# A nanobody on the strands of a FAS1-like dehydratase domain

The surface covered by this nanobody lay across the β-strands of its target, a FAS1-like dehydratase domain-containing protein from Bhargavaea. Aliphatic and aromatic side chains offered nonpolar surface there, in the company of histidine, threonine, glutamine, glutamate and lysine.

Target sequence: MTTVGFEFDYTPLVLEPEVVRTFSESVGYSGPGLPPTIYSAALYRGERNLYTFLDELGLGEAHVLHVEQQFETLQEPEEGETLRMTSRVVGDEQKKKWRILIVETSIRSDADEVAKAQMTYFCRKGGDAE

Starting nanobody sequence: QVQLVESGGGLVQAGGSLRLSCTASGRTSSILAVAWFRQAPGKERDRVSAIYFEPDYTWYHDSVKGRFTISRDNAKNTVYLQMNSLKPEDTAVYYCAAGVRAGGGGSIEYDYWGQGTQVTVSS

In silico complex, binder last:
Amino acid sequence: MTTVGFEFDYTPLVLEPEVVRTFSESVGYSGPGLPPTIYSAALYRGERNLYTFLDELGLGEAHVLHVEQQFETLQEPEEGETLRMTSRVVGDEQKKKWRILIVETSIRSDADEVAKAQMTYFCRKGGDAE
Amino acid sequence: QVQLVESGGGLVQAGGSLRLSCTASGRTSSILAVAWFRQAPGKERDRVSAIYFEPDYTWYHDSVKGRFTISRDNAKNTVYLQMNSLKPEDTAVYYCAAGVRAGGGGSIEYDYWGQGTQVTVSS
């Protein structure tokens, strides 16, 4: 089974005013619109989150380093919109003792993509494969 | 703990080059990554480049790709940022930061910071 092409849908995030306000305050954000970190933070919440994603790839007990992430904002979503996020594995290669995963993450509101990122993970066996 | 000292800043004309150094001391064997950040007057602090010690991996912000090179000399516990083709918009205080742990999802937590070194690029 190849990992390339694996897709994972996260728990959606509804941009309720209180959710946005609370998050902005917790990270000290006072600028316009959404805090830039809200997109990456959204991946860690709910039943289907980044940890679940890694578990479904068989990496739940691996040593994982998240070495690259840049979200590109394509448009600003509106208050009350529901963000739906999907990750897709687009690269999976071995470099010495490290498995390198390249993941594209798309964040959408309705049919419109509002943000995207390429994420890079370095993974190695800790106690998992034993 | 880890202590970091930056050096190599200064004034340079556009198109010029500088090399920044970040020398680490203390519990340096625990360092997972070193990054360079910069903060221009009136702007927020941005990460410009990082080097991961294990795995051997370097990262660059798109604004500096092709112009900046991060490297290290393990014997000297020093990380370098070679900055070529400098532009006035590269003017900032540059900080090195070190992380000794990864948080949730594997992201490095940069807990140790140098004092900063000024880079000024004149037109």
């Amino acid at each position: 089974m190849t990992t390339v092409g694996f897709e994972f849908d996260y728990t959606p995030l509804v941009l309720e005013p209180e959710v946005v306000r609370t998050f902005s305050e917790s990270v000290g954000y006072s600028g316009p619109g959404l805090p830039p970190t809200i997109y990456s933070a959204a991946l860690y919440r709910g039943e289907r989150n980044l940890y679940t994603f890694l578990d479904e790839l068989g990496l739940g007990e691996a040593h994982v380093l998240h070495v690259e992430q840049q979200f590109e904002t394509l448009q600003e979503p509106e208050e009350g919109e529901t963000l739906r996020m999907t990750s897709r594995v687009v690269g999976d290669e071995q470099k010495k003792k490290w498995r390198i995963l390249i993941v594209e993450t798309s964040i959408r509101s309705d049919a419109d993509e509002v943000a995207k990122a390429q994420m890079t993970y370095f993974c190695r066996k800790g106690g998992d494969a034993e | 703990q880890v202590q970091l000292v930056e050096s190599g800043g200064g004034l340079v004309q556009a198109g010029g080059s500088l090399r920044l150094s970040c020398t680490a001391s203390g519990r340096t064997s625990s360092i997972l990554a070193v990054a360079w950040f910069r903060q221009a007057p009136g702007k927020e602090r941005d990460r410009v480049s990082a080097i991961y010690f294990e795995p051997d991996y370097t990262w660059y912000h798109d604004s500096v790709k092709g112009r900046f090179t991060i490297s290290r000399d393990n014997a000297k516990n020093t990380v370098y940022l070679q900055m070529n083709s400098l532009k006035p918009e590269d003017t900032a205080v540059y900080y090195c930061a070190a992380g000794v742990r990864a948080g949730g999802g594997g992201s490095i937590e940069y807990d140790y910071w140098g004092q900063g070194t000024q880079v000024t690029v004149s037109s």

Residues are numbered sequentially along each chain, not by an antibody scheme. All structures and binding outcomes came from computational prediction, and none was tested in the laboratory.

At the start, the binder's CDR2 loop supplied most of the contacts. Its Y52, P55 and Y57 together covered target V67, W98 and F122, while its E54 met W98 and formed salt bridges with K97 and R124. Binder W59 rested against target E68 and Q70, and G106 and S107 of CDR3 hydrogen-bonded to target H66. Every edit was made to the binder, and each variant was compared with the working design, the best one up to that point.

## E54Q and G104D

With E54Q in CDR2 and G104D in CDR3, the modelled interface deteriorated. Glutamine kept the shape of E54 but lacked the charge that had paired with target K97 and R124. Aspartate added a charge where glycine had only grazed target Y44 and Y51. The variant could not be placed reliably, and either edit might have been responsible.

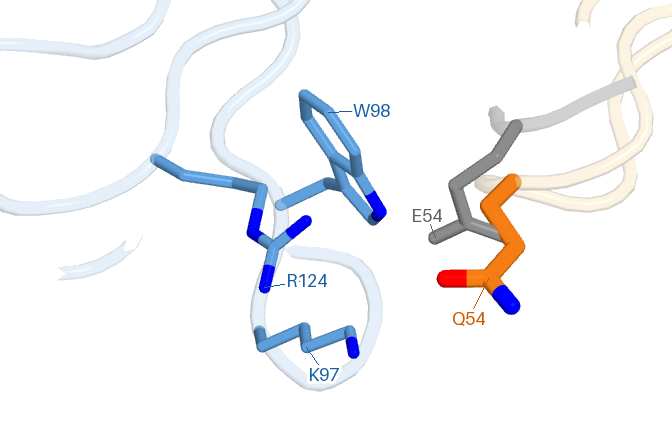
Binder edit E54Q beside target K97, W98 and R124, with the old side chain in gray, the new one in orange and target residues in blue. These views use one predicted model apiece and draw its polar contacts as dashes; a bond that most other predictions lack is treated as absent in the text.

## G105V

G105V, in CDR3, left the prediction about level. Glycine had brushed target L50, Y51, V64, H66 and Y121, whereas valine kept only a faint contact with H66. The binder shifted, and its Y52 came to lie against target E68 and hydrogen-bond to it. Gains and losses may have cancelled, and the edit was not kept.

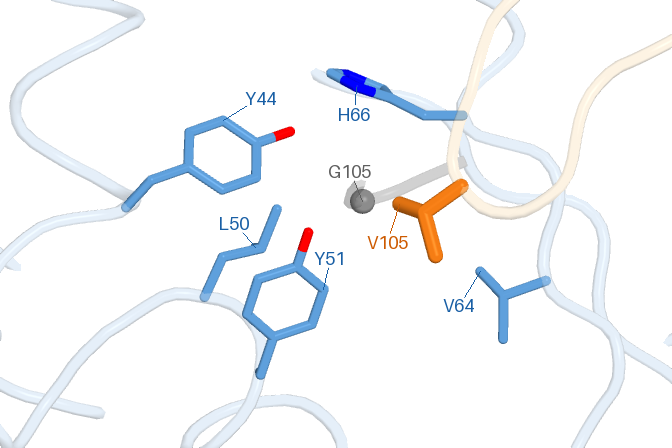
Binder edit G105V with target Y44, L50, Y51, V64 and H66.

## E54I

The CDR2 variant E54I came out behind in the prediction. Isoleucine could reproduce neither the salt bridges to target K97 and R124 nor a side-chain hydrogen bond to W98, and no dependable pose emerged. Nonpolar bulk seemed a poor exchange for the carboxylate, even beside a tryptophan.

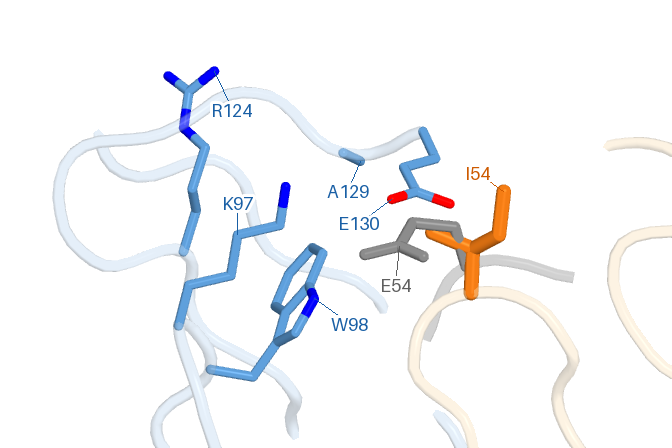
Binder edit E54I with nearby target residues, including K97, W98 and R124.

## Y52V and P55W

The modelled interface deteriorated when Y52V and P55W were made together in CDR2. The first removed the ring that had lain on target V67. The second put a large indole where a compact, rigid proline had fitted against target W98 and F122. Lost contact, crowding and altered loop shape were all plausible causes, but the variant's position was too uncertain to distinguish them.

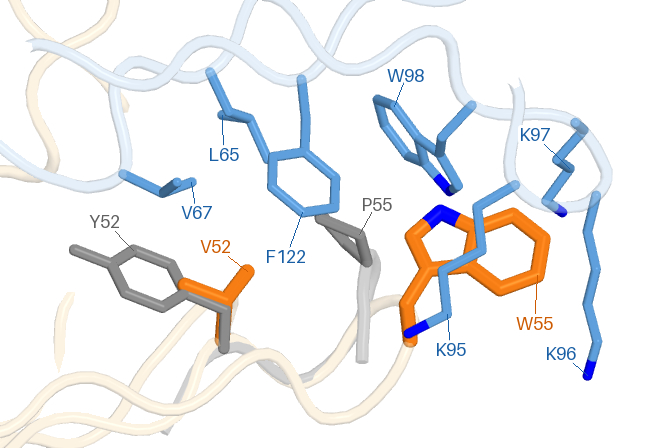
Binder edits Y52V and P55W, laid onto the earlier pose, near target V67, W98 and F122.

## E54L

Leucine at the CDR2 glutamate, E54L, fell behind the working design in the prediction. No well-defined arrangement replaced the original contacts with target K97, W98 and R124. Because leucine and isoleucine branch differently yet fared alike, the loss of the charged group was a likelier explanation than side-chain shape.

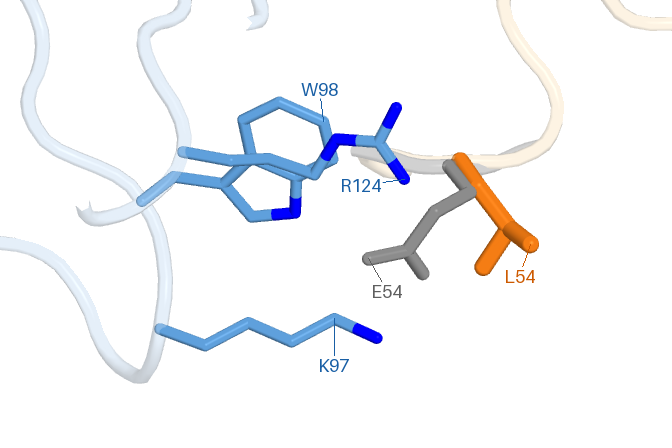
Binder edit E54L with target K97, W98 and R124.

## G105I

The CDR3 edit G105I made little difference to the predicted outcome. Glycine had lightly touched a largely nonpolar group that included target L50, Y51 and V64, which might have suited isoleucine. The pose was unresolved, however, so contacts could not explain the result. The working design retained glycine.

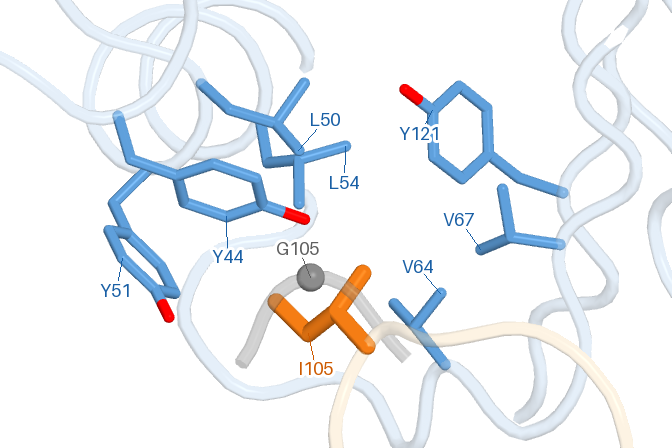
Binder edit G105I among target Y44, L50, Y51, L54, V64, V67 and Y121.

## Y52E

Y52E, in CDR2, caused the modelled interface to deteriorate. Tyrosine had presented a broad ring to target V67, and with glutamate the binder found no convincing placement. A carboxylate is costly to withdraw from water against a hydrocarbon side chain, which may have added to the loss of the ring.

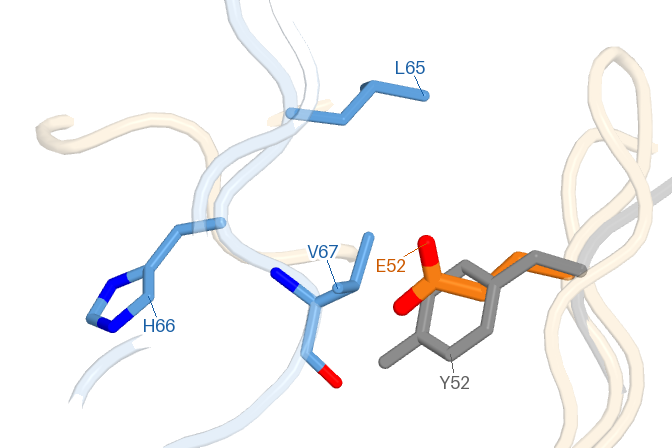
Binder edit Y52E, superimposed on the earlier pose, with target L65, H66 and V67.

## Y57L and W59R

The variant combining Y57L and W59R came out behind in the prediction. It lost two CDR2 aromatics, Y57 from target V67 and F122, and W59 from target E68 and Q70. Arginine could in principle have paired with E68, but there was no trustworthy pose to support this, and the effects of the two edits could not be separated.

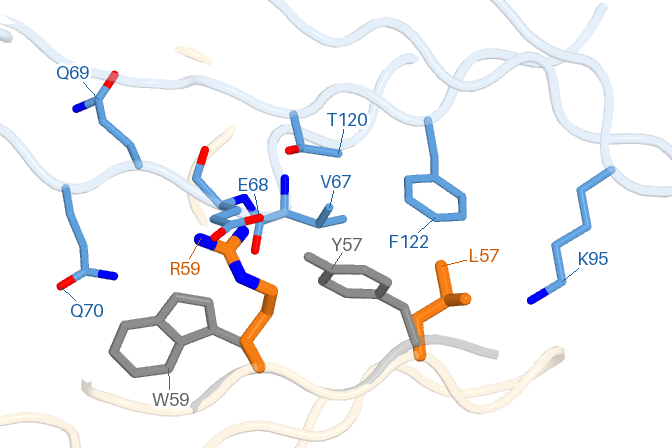
Binder edits Y57L and W59R, laid onto the earlier pose, near target V67, E68, Q70 and F122.

## G106P

With G106P in CDR3, the modelled interface improved. Glycine had made a backbone-to-backbone hydrogen bond with target H66, and proline set its ring against that residue instead. The pose shifted, bringing binder P55 against target K95 and binder Y52 against target E68, with a hydrogen bond.

The same Y52 contacts had appeared with G105V without a net gain, so they were probably not the whole explanation. Proline restricts the backbone and may also have steadied this glycine-rich loop. The variant became the working design.

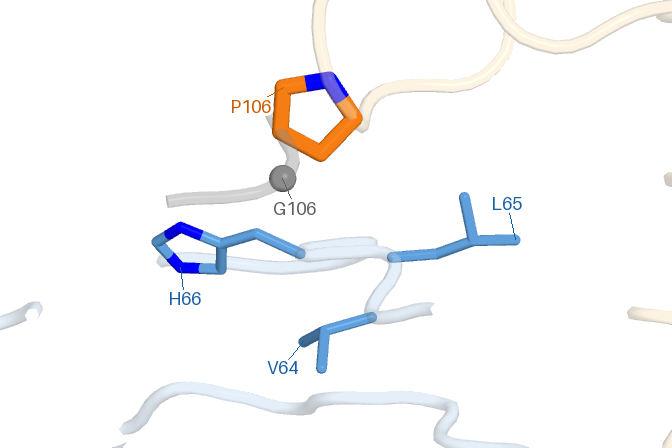
Binder edit G106P with target V64, L65 and H66.

## P55A and P106R

Pairing P55A in CDR2 with P106R in CDR3 put the variant behind in the prediction. P55 had contacted target K95, W98, I100 and F122, of which the smaller alanine reached only F122. Arginine lay against target L65 rather than H66. Binder E54 regained contact and a salt bridge with target K97, but this apparently did not offset the changes at the two prolines, whose individual costs remained unknown.

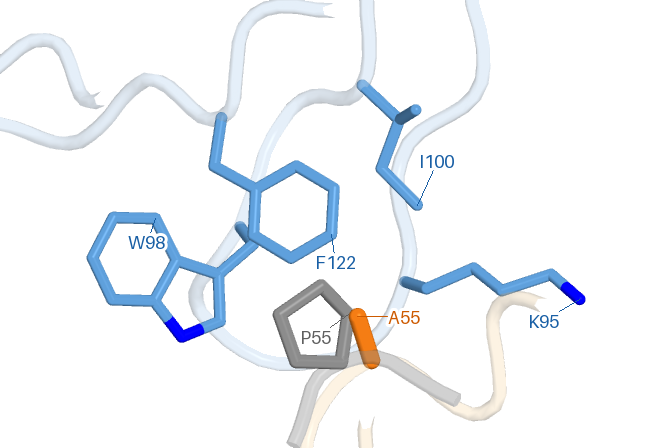
Binder edit P55A with target K95, W98, I100 and F122.

## A102F

On the working design carrying P106, the CDR3 edit A102F made the modelled interface deteriorate sharply. Alanine had had no consistent contact with the target, and the phenylalanine variant could not be positioned with confidence. The contacts therefore gave no explanation, although this version of the loop may have been unable to accommodate a large ring.

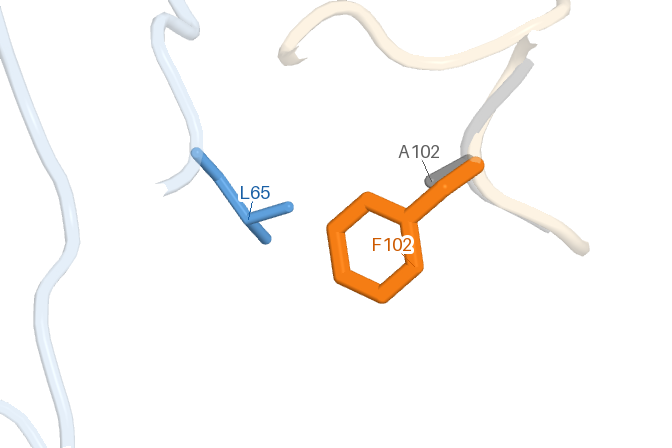
Binder edit A102F, superimposed on the earlier pose, beside target L65.

## Y52V and P106E

Y52V in CDR2 and P106E in CDR3 together came out behind in the prediction. Y52 had rested on target V67, E68 and F122, and had hydrogen-bonded to E68 and the backbone of V67. The binder now adopted a different pose, in which valine touched V67, W98 and F122 but made neither bond. Glutamate at 106 gave up proline's contact with target H66 and only skimmed A62. Either loss could have contributed.

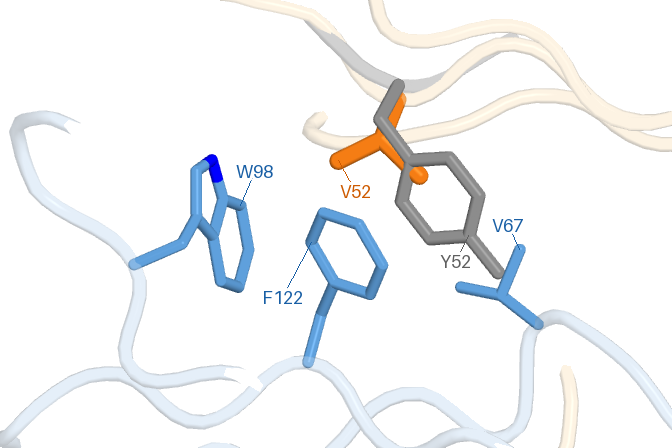
Binder edit Y52V, with the old binder laid onto the new pose, near target V67, W98 and F122.

## Y57N

The single CDR2 edit Y57N fell far behind in the prediction. In the working design, tyrosine spanned target I100, I102, T120 and F122 and hydrogen-bonded to T120. The asparagine variant had no credible pose. Asparagine can form hydrogen bonds, but it probably lacked the reach and nonpolar area needed to cover this patch.

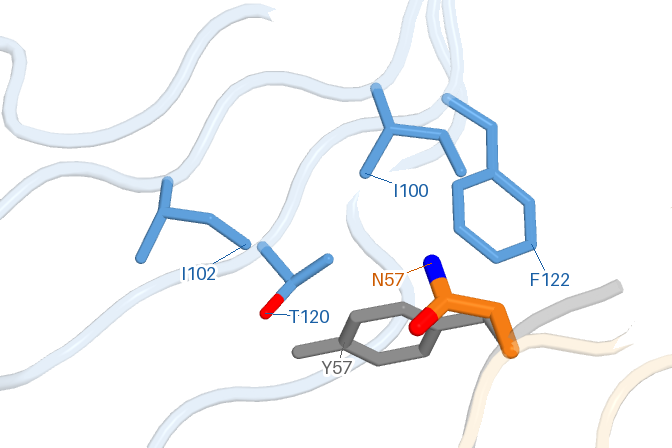
Binder edit Y57N, laid onto the earlier pose, with target I100, I102, T120 and F122.

## E54Y

A large deterioration of the modelled interface followed E54Y in CDR2. By this stage E54 simply leaned on target W98, without its original salt bridges, yet replacing it left the binder's placement uncertain. A broken ion pair could not account for this. The tyrosine may have been too bulky, or the negative charge may still have helped at longer range near the target's lysines.

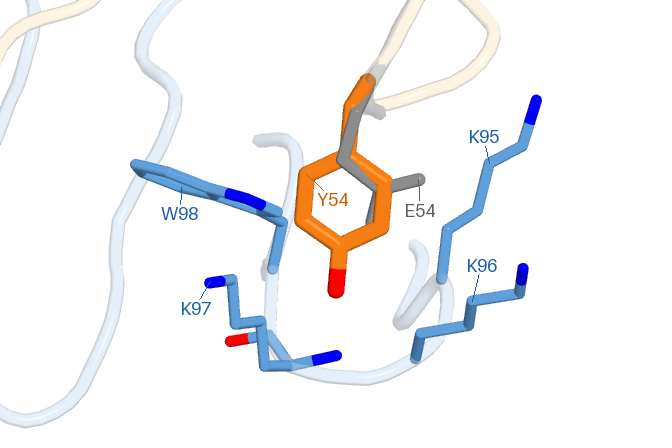
Binder edit E54Y, superimposed on the earlier pose, with target K95, K96, K97 and W98.

## D56E and P106N

The variant with D56E in CDR2 and P106N in CDR3 came out ahead in the prediction. Position 56 kept both its charge and its backbone hydrogen bond to target K95. Asparagine at 106 settled against target L65, where proline had met H66, and binder framework residue D62 lost its contact with target Q70. These modest changes did not clearly explain the gain, and neither edit was tried alone. Both were carried into the working design.

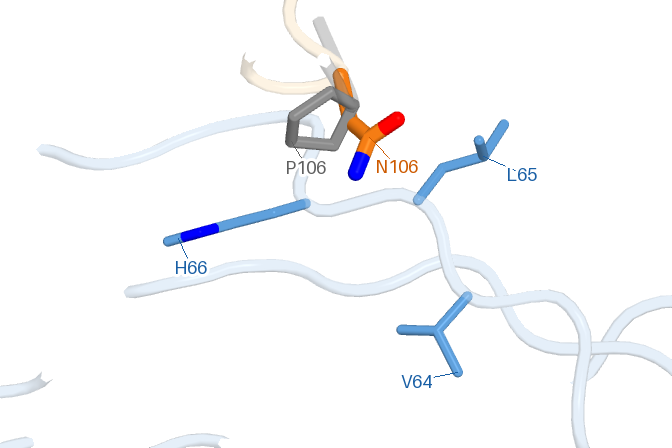
Binder edit P106N with target V64, L65 and H66.

## A102F alongside E56 and N106

When A102F was made in the CDR3 of this new working design, the modelled interface improved. Alanine had made no lasting contact, but the phenyl ring reached target L65 and V67, both natural partners for a nonpolar group. Binder N106 gained a hydrogen bond to the backbone of target H66, and binder D62 returned to target Q70. The edit was kept.

The same substitution had come out far behind alongside D56 and P106, so its effect depended on the surrounding sequence. Removing the nearby proline may have freed CDR3 to position the ring, although a contribution from D56E could not be excluded.

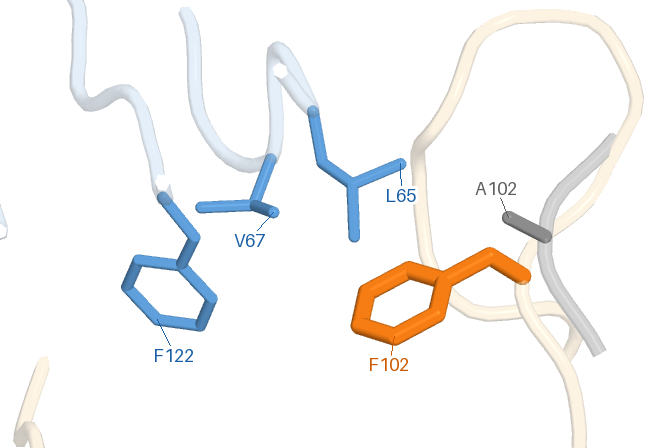
Binder edit A102F with target L65, V67 and F122.

## F102Q

F102Q, at the same CDR3 position, came out behind in the prediction. Glutamine still touched target L65 but no longer V67, and the hydrogen bond from binder N106 to the target H66 backbone disappeared. This suggested that the ring both covered the nonpolar pair and helped hold the loop against the strand. Phenylalanine stayed.

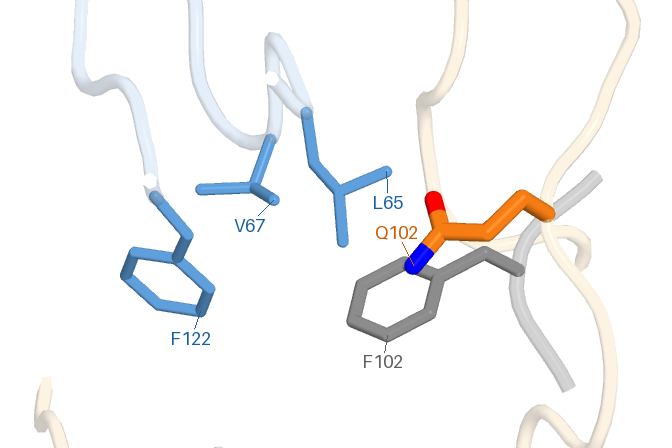
Binder edit F102Q with target L65, V67 and F122.

## Y52R

The modelled interface deteriorated greatly with Y52R in CDR2. Tyrosine had combined contact with target V67, E68 and F122 with hydrogen bonds to E68 and the V67 backbone. Although arginine offered a charge complementary to E68, no reliable pose resulted. As with the other replacements at 52, the likely shortcoming was the absence of a flat ring with a polar tip.

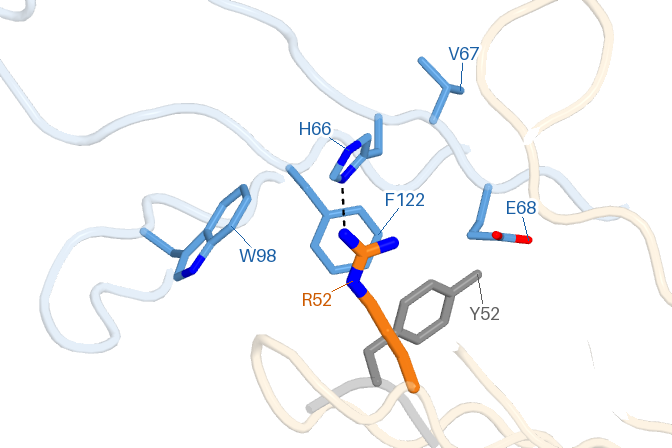
Binder edit Y52R with target H66, V67, E68, W98 and F122.

## The design with D56E, A102F and G106N

The best design overall carried D56E, A102F and G106N, the last reached by way of proline. It came out far ahead of the starting nanobody in the prediction, though confidence in its modelled interface was moderate.

Final nanobody sequence: QVQLVESGGGLVQAGGSLRLSCTASGRTSSILAVAWFRQAPGKERDRVSAIYFEPEYTWYHDSVKGRFTISRDNAKNTVYLQMNSLKPEDTAVYYCAAGVRFGGGNSIEYDYWGQGTQVTVSS

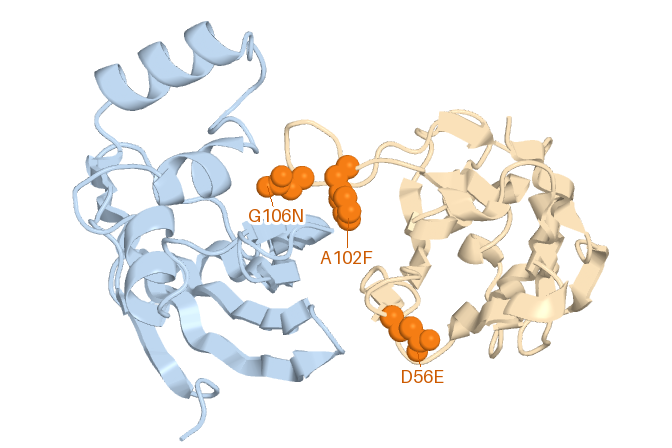
The whole final complex, with the target in pale blue, the binder in pale orange and the side chains changed by D56E, A102F and G106N as orange spheres.

## What this target asked of a binder

The predictions favored aromatic cover for the target's nonpolar strand surface, anchored by hydrogen bonds. In CDR2, this meant tyrosine at 52 for target V67, E68 and F122, and tyrosine at 57 for I100, I102, T120 and F122. Glutamate at 54, beside target W98, was preferred to every replacement tried. Binder P55 covered target W98, I100 and F122, and binder W59 met E68, but both were altered only in paired edits, so their importance was less certain. In the framework, R47 formed a salt bridge with target E68, while D62 engaged Q70 despite lying near the like charge of E72. Neither was varied.

In CDR3, the favored combination was phenylalanine at 102 over target L65 and V67, with asparagine at 106 bonded to the target H66 backbone, in a binder that also carried E56. Larger aliphatic side chains at 105 brought no predicted benefit. The changes to avoid were charged residues at 52, a short polar residue at 57, aliphatic or aromatic replacements at 54, glutamine in place of F102, and a phenyl ring at 102 while D56 and P106 remained.